# Antibody Fv design against a very short patch repair endonuclease

The target is a bacterial very short patch repair endonuclease, whose residues appear below without a prefix: MDKFSTTKRSEIMAQIRAKDTKPEKIVRSLLHKMGFRFRIHRSDLPGTPDIVLPRHKTIIFVHGCFWHFHEGCKEAILPKTNTEYWREKLYKNIKRDQINNQELEKIGWNVLEIWECEIQDLRILSTKIKENIKI

The starting Fv, whose residues are marked VH or VL and numbered sequentially along each chain: VH: EVQLVESGGGLVQPGGSLRLSCAASGFTLEVYFIHWVRQAPGKGLEWVARIYPHRGDIRYADSVKGRFTISADTSKNTAYLQMNSLRAEDTAVYYCSRLNKGRTRPQRVWGQGTLVTVSS VL: DIQMTQSPSSLSASVGDRVTITCRASQDIFLRLAWYQQKPGKAPKLLIYSMLLLPSGVPSRFSGSRSGTDFTLTISSLQPEDFATYYCQQFRRGTSTFGQGTKVEIK

All structures and binding outcomes here are computed predictions, not measurements.

## Round 1: VL R32Y + VL L52F

VL R32 lies against F69 and E71 and hydrogen-bonds to the backbone of H70 and A76, while VL L52 rests on I94, K95 and Q98. With both replaced, predicted binding is about the same, and the starting design remains the template.

The tyrosine keeps only F69. The phenylalanine adds Y91, and its backbone hydrogen-bonds to Q98, so a gain at one site may offset a loss at the other.

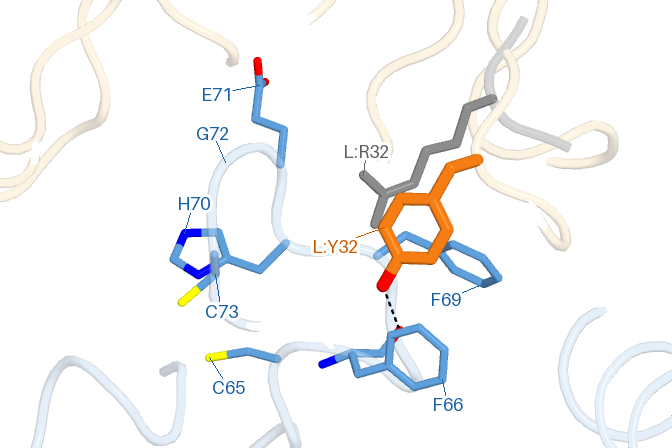
VL R32Y beside target F69, H70 and E71, with the old side chain gray, the new one orange and target residues blue. Throughout, dashed lines are the polar contacts of just the one model drawn; a bond that most other predictions lack is treated as absent in the text.

## Round 2: VH G102E + VL L52S

VH G102 only grazes V111 and N132, and VL L52 sits on the helix bearing I94, K95 and Q98. Predicted binding holds level, so neither replacement is kept.

The glutamate finds no steady partner and the serine just brushes K95 and Q98, although VL M51 now meets Y91. The leucine's packing appears dispensable.

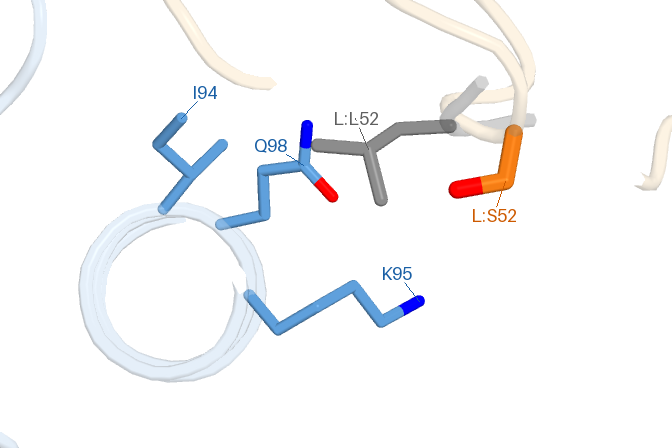
VL L52S with target I94, K95 and Q98.

## Round 3: VH F27K + VH G102I

Both old residues are peripheral: VH F27 skims E131, and VH G102 skims V111 and N132. The pair makes little difference to predicted binding, and the template stands.

The lysine lies against E131 and hydrogen-bonds to N132, but VH T28 loses a hydrogen bond to E131, perhaps an even trade. The isoleucine scarcely reaches E71 and E113.

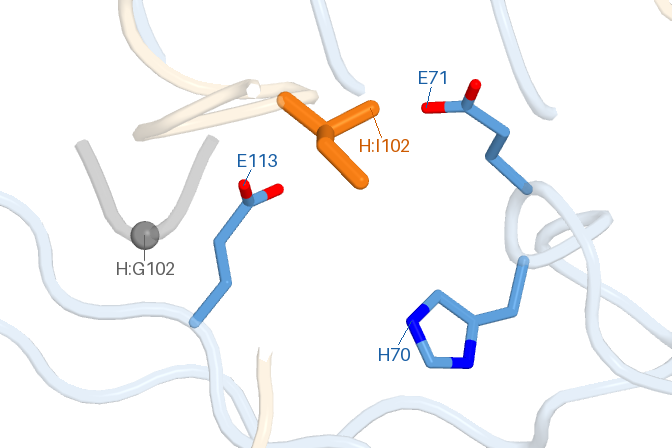
VH G102I near target H70, E71 and E113, with the old binder laid onto the new pose.

## Round 4: VH R55L + VL P55F

VH R55 donates a hydrogen bond to the backbone of C117, whereas VL P55 has no steady contact. Predicted binding is essentially unchanged, and the pair is set aside.

Leucine cannot make that bond and finds no other partner, while the phenylalanine only grazes Q102. The bond to C117 probably contributes little.

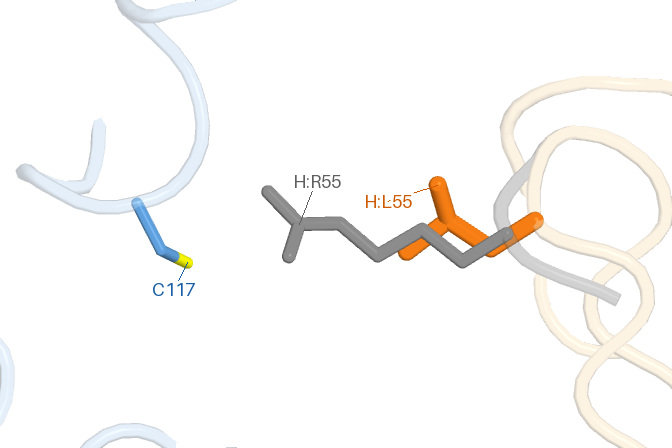
VH R55L beside target C117.

## Round 5: VH H54W + VH R105I

VH H54 rests on D121 and I124, and VH R105 forms a salt bridge with E105. Again the template stays, with predicted binding much as before.

Tryptophan keeps the histidine's partners. Isoleucine gives up the salt bridge but lies against Q102, with a backbone hydrogen bond to E105. The pose shifts, ending the packing of VL R32 on F69 and VL Y49 on E71, but also separating the like charges of VL R66 and target R87. These effects may cancel.

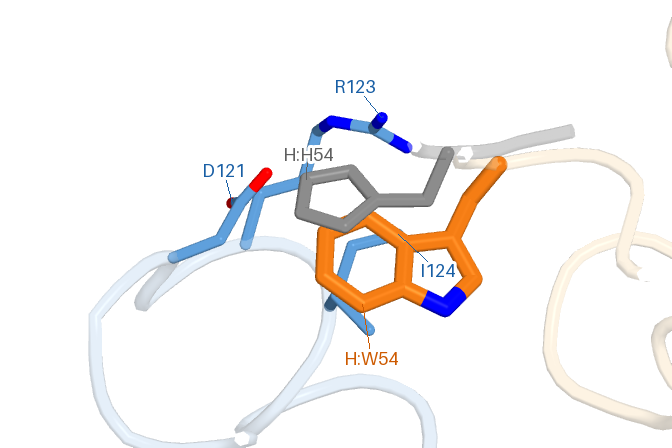
VH H54W with target D121, R123 and I124.

## Round 6: VH V31L + VL L53D

VH V31 contacts I124, and VL L53 lightly touches Q98 and Q102. Predicted binding is stronger, and this design becomes the template.

The longer leucine spans I124, T127 and K128, plausibly covering more of this helix's nonpolar surface. The aspartate still only skims Q98 and Q102, and VH R55 comes near the like charge of K74. Better packing is the likelier explanation, although neither replacement is tested alone.

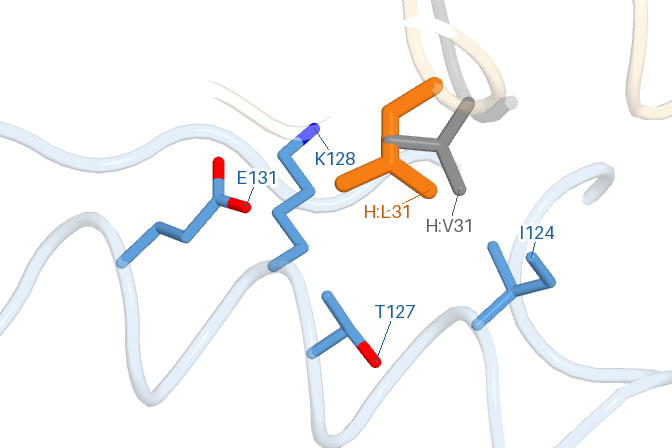
VH V31L with target I124, T127, K128 and E131.

## Round 7: VH R103P + VL L52P

In the current template, VH R103 hardly reaches V111, and VL L52 lies on Y91 and I94. The two prolines leave predicted binding about where it was and are not carried forward.

VH P103 settles against N101 and E105, while VL P52 retains only a glancing contact with Q98. Packing gained by one loop may balance packing lost by the other.

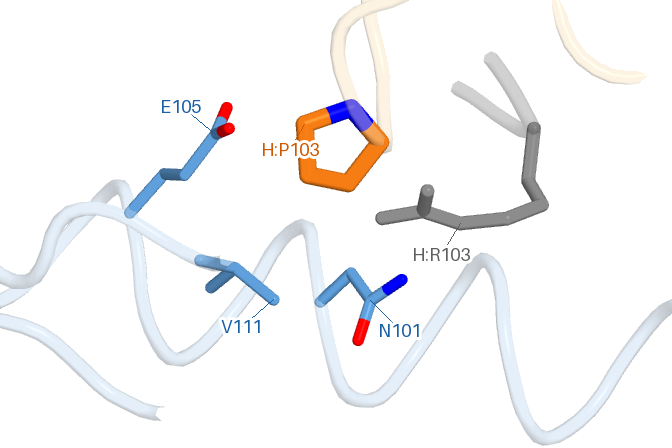
VH R103P near target N101, E105 and V111, with the old binder laid onto the new pose.

## Round 8: VH K101S + VL L52M

VH K101 brushes E113, and VL L52 contacts Y91 and I94. No clear change in predicted binding follows, so the template is retained.

The serine grazes E71, the methionine rests on I94 and Q98, and VL D53 gains a salt bridge with K95. VL 52 has now accepted phenylalanine, serine, proline and methionine in paired replacements, which suggests a permissive position.

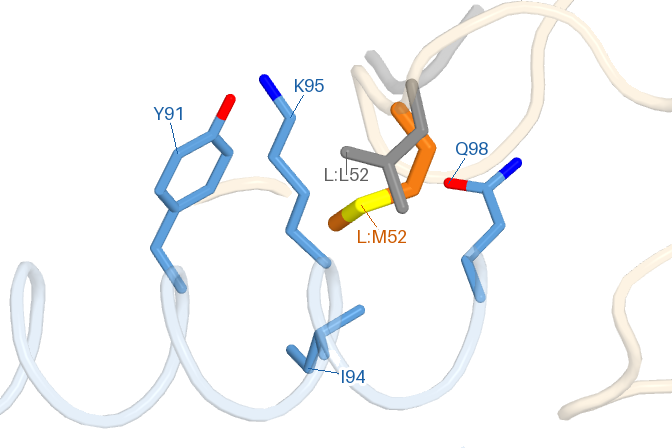
VL L52M with target Y91, I94, K95 and Q98.

## Round 9: VL D28V + VL F91L

VL D28 forms a salt bridge with R87, and VL F91 lies against E71. This pair gives weaker predicted binding and is discarded.

Valine barely reaches R87 and cannot offset its charge, which may matter with the positive VL R66 close by. The leucine still meets E71 but lacks the flat aromatic face. Either loss could be responsible, and a new salt bridge from VH K101 to E113 does not compensate.

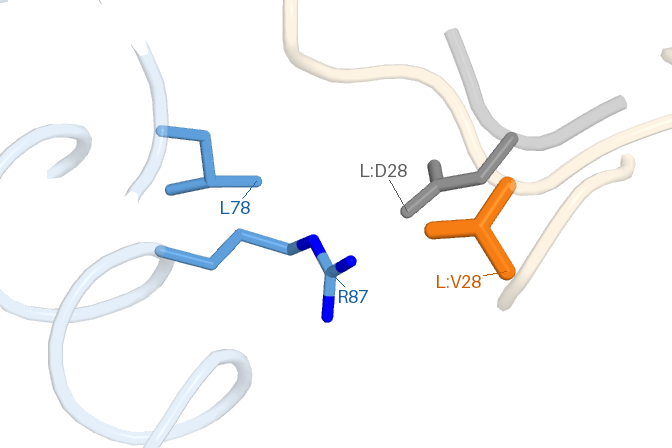
VL D28V with target L78 and R87.

## Round 10: VH E30R + VL L31F

VH E30 pairs with R123 and touches I124, while VL L31 rests on Y91. Predicted binding is weaker, leaving the template in place.

The arginine keeps I124 but puts a positive charge where a negative one complemented R123, a likely cost. The phenylalanine exchanges Y91 for F69 and I94, and its share in the result cannot be separated.

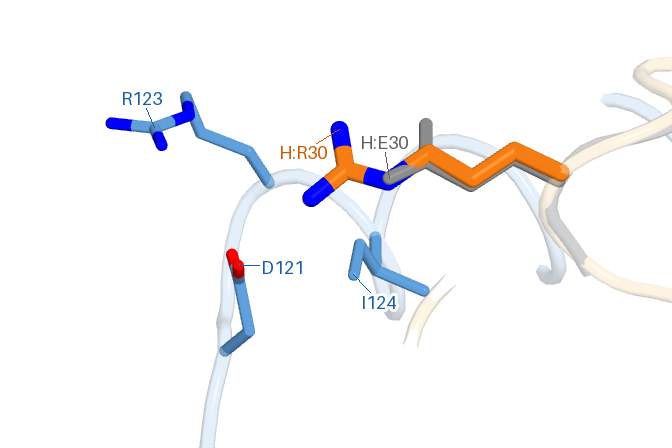
VH E30R with target D121, R123 and I124.

## Round 11: VL L31I + VL L54R

VL L31 contacts Y91, and VL L54 has no steady partner. The result is stronger predicted binding, and both replacements enter the template.

Isoleucine keeps Y91 and adds I94, so its compact, branched shape may suit this hydrophobic patch. The arginine only skims Q102. Elsewhere, VH R55 moves away from K74, possibly easing repulsion, while VH E30 slips off I124 and VL F30 off L78. No single change can be credited.

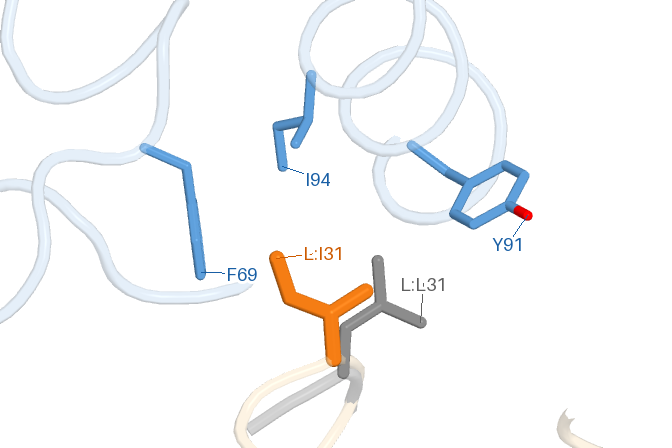
VL L31I with target F69, Y91 and I94.

## Round 12: VH G102S + VH T104A

In this template, VH G102 grazes V111, and VH T104 grazes E105 and V111. Predicted binding becomes stronger, making this design the new template.

The alanine fits against N101 and Q102, while the serine just brushes E105. Between them, VH R103 gains hydrogen bonds to the backbone of H68 and F69. Small flanking side chains may let CDR-H3 reseat and position this arginine. VH E30 also regains I124, and VL M51 leaves Y91.

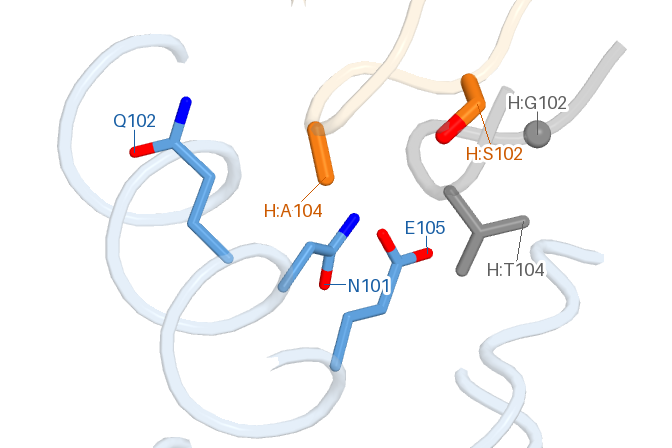
VH G102S + VH T104A near target N101, Q102 and E105, with the old binder laid onto the new pose.

## Round 13: VH E30G + VL F91Y

VH E30 holds R123 in a salt bridge and lies on I124, and VL F91 contacts E71. Predicted binding is far weaker, and the template is kept.

Glycine loses both partners. The tyrosine still meets E71, but packing is lost from VH H54 on D121, VL R32 on E71 and VL L52 on Q98. Together with round 10, this points to a need for the acidic VH 30, though the tyrosine's hydroxyl may also be poorly accommodated.

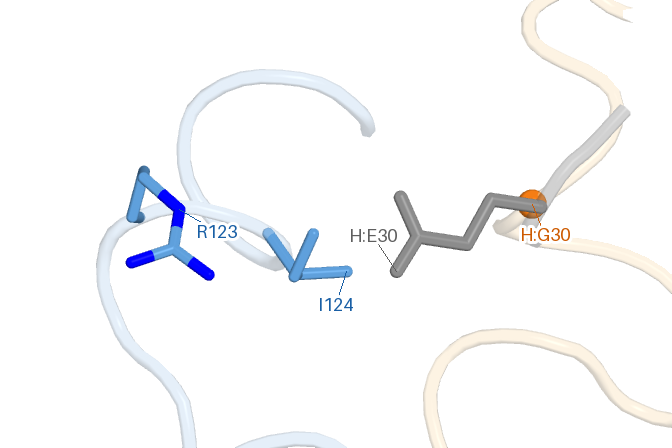
VH E30G with target R123 and I124.

## Round 14: VL R32N + VL F91D

VL R32 lies on F69 and E71, forms a salt bridge with E71 and hydrogen-bonds to the backbone of A76. VL F91 also contacts E71. Replacing them makes predicted binding weaker, so neither change is adopted.

The asparagine keeps only a hydrogen bond to E71, and the aspartate has no steady contact. VL Y49 picks up E71 and VL F30 picks up I94, but VH F33 and VL L52 lose packing. Removing a positive charge and adding a negative one probably suits the acidic E71 poorly.

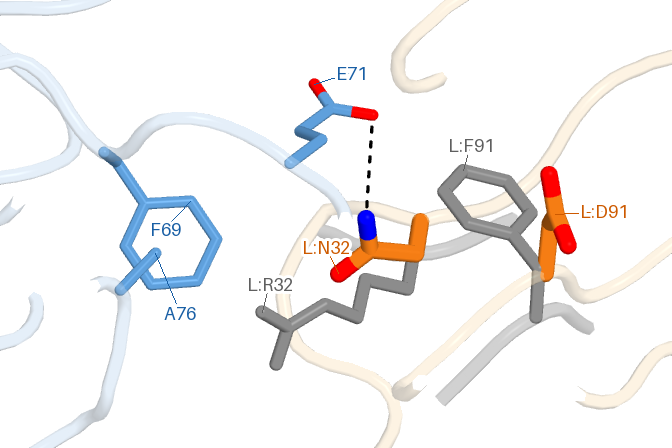
VL R32N + VL F91D with target F69, E71 and A76.

## Round 15: VH A104P + VL R54E

VH A104 sits against N101 and Q102, and VL R54 skims Q102. The variant has weaker predicted binding than the template and is dropped.

The proline contacts N101 and E105, and the glutamate has no steady partner. VH R103 loses I94 and its hydrogen bonds to the backbone of H68 and F69. Proline's rigid ring may disturb the loop shape that positions this arginine, although the charge reversal could contribute.

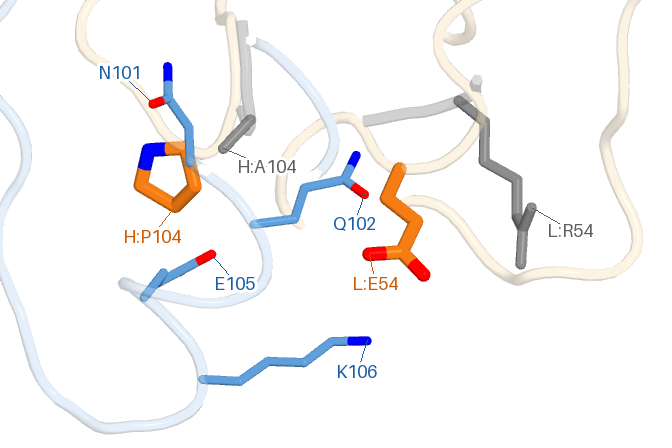
VH A104P + VL R54E with target N101, Q102, E105 and K106.

## Round 16: VH R55F + VL R32W

VH R55 hydrogen-bonds to the backbone of C117, while VL R32 engages F69, E71 and the backbone of A76. Here predicted binding is far weaker, and the template stands.

The phenylalanine only brushes C117. Tryptophan still lies on F69 and E71, but the salt bridge and the bond to A76 are gone. VL F30 loses L90 and VL I31 loses F69, while VH R103 gains W115 and VL Y49 bonds to E71. Since VH R55L and VL R32Y were tolerated in earlier pairs, tryptophan's bulk may be the problem, or this template may depend more on its arginines.

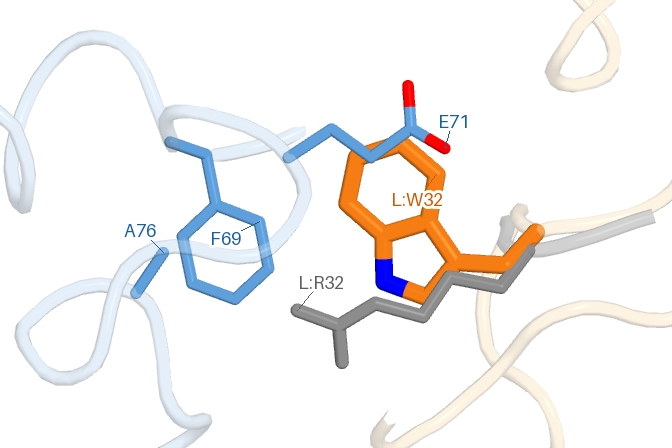
VL R32W with target F69, E71 and A76.

## Round 17: VH R105K + VL R54D

VH R105 lies against E105 and forms a salt bridge with it, and VL R54 lightly touches Q102. Predicted binding is about the same, so the template is unchanged.

Lysine preserves the salt bridge. The aspartate makes no steady contact, and VL D53 loses its pairing with K95 at no evident cost. An acid thus seems tolerable at VL 54, which makes the proline the likelier cause in round 15.

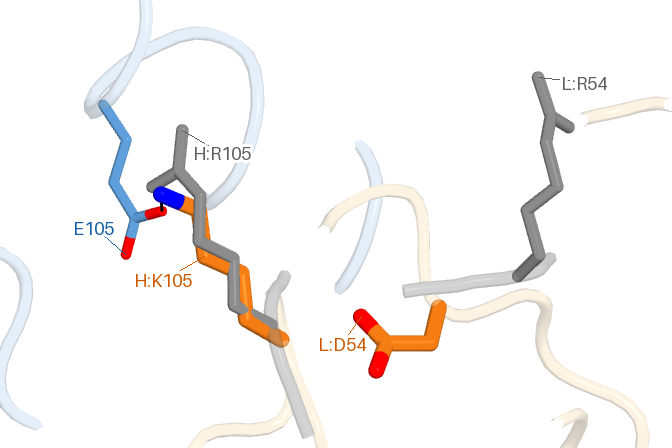
VH R105K + VL R54D with target E105.

## The final design

The best design comes from round 12 and carries VH V31L + G102S + T104A and VL L31I + L53D + L54R. Its interface is modelled with confidence, and its predicted binding is far stronger than that of the starting Fv.

Its sequence is: VH: EVQLVESGGGLVQPGGSLRLSCAASGFTLELYFIHWVRQAPGKGLEWVARIYPHRGDIRYADSVKGRFTISADTSKNTAYLQMNSLRAEDTAVYYCSRLNKSRARPQRVWGQGTLVTVSS VL: DIQMTQSPSSLSASVGDRVTITCRASQDIFIRLAWYQQKPGKAPKLLIYSMLDRPSGVPSRFSGSRSGTDFTLTISSLQPEDFATYYCQQFRRGTSTFGQGTKVEIK

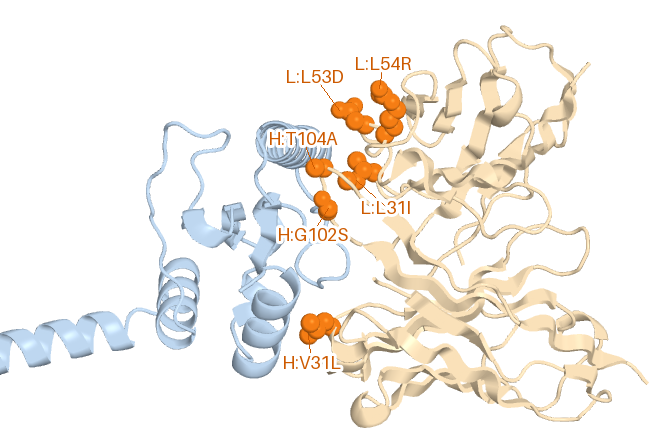
The whole final complex, with the target pale blue, the binder pale orange and side chains that differ from the start as orange spheres.

## What this target wants from a binder

The predictions favor aliphatic side chains on two helical patches: leucine at VH 31 across I124, T127 and K128, and isoleucine at VL 31 against F69, Y91 and I94, beside the untested VL F30. They also favor complementary charges, with VH E30 facing R123, VL D28 facing R87 and VL R32 facing E71, where phenylalanine is the preferred neighbor at VL 91. In CDR-H3, small residues at VH 102 and 104 appear to let VH R103 reach the backbone of H68 and F69 and pair with D97. VL 52, VL 54 and VH 105 look more forgiving.

The models argue against removing the acids at VH 30 and VL 28, replacing VL F91, or placing tryptophan or asparagine at VL 32, proline at VH 104, or phenylalanine at VL 31 or VH 55. Every replacement is tested in a pair, so each preference remains an inference.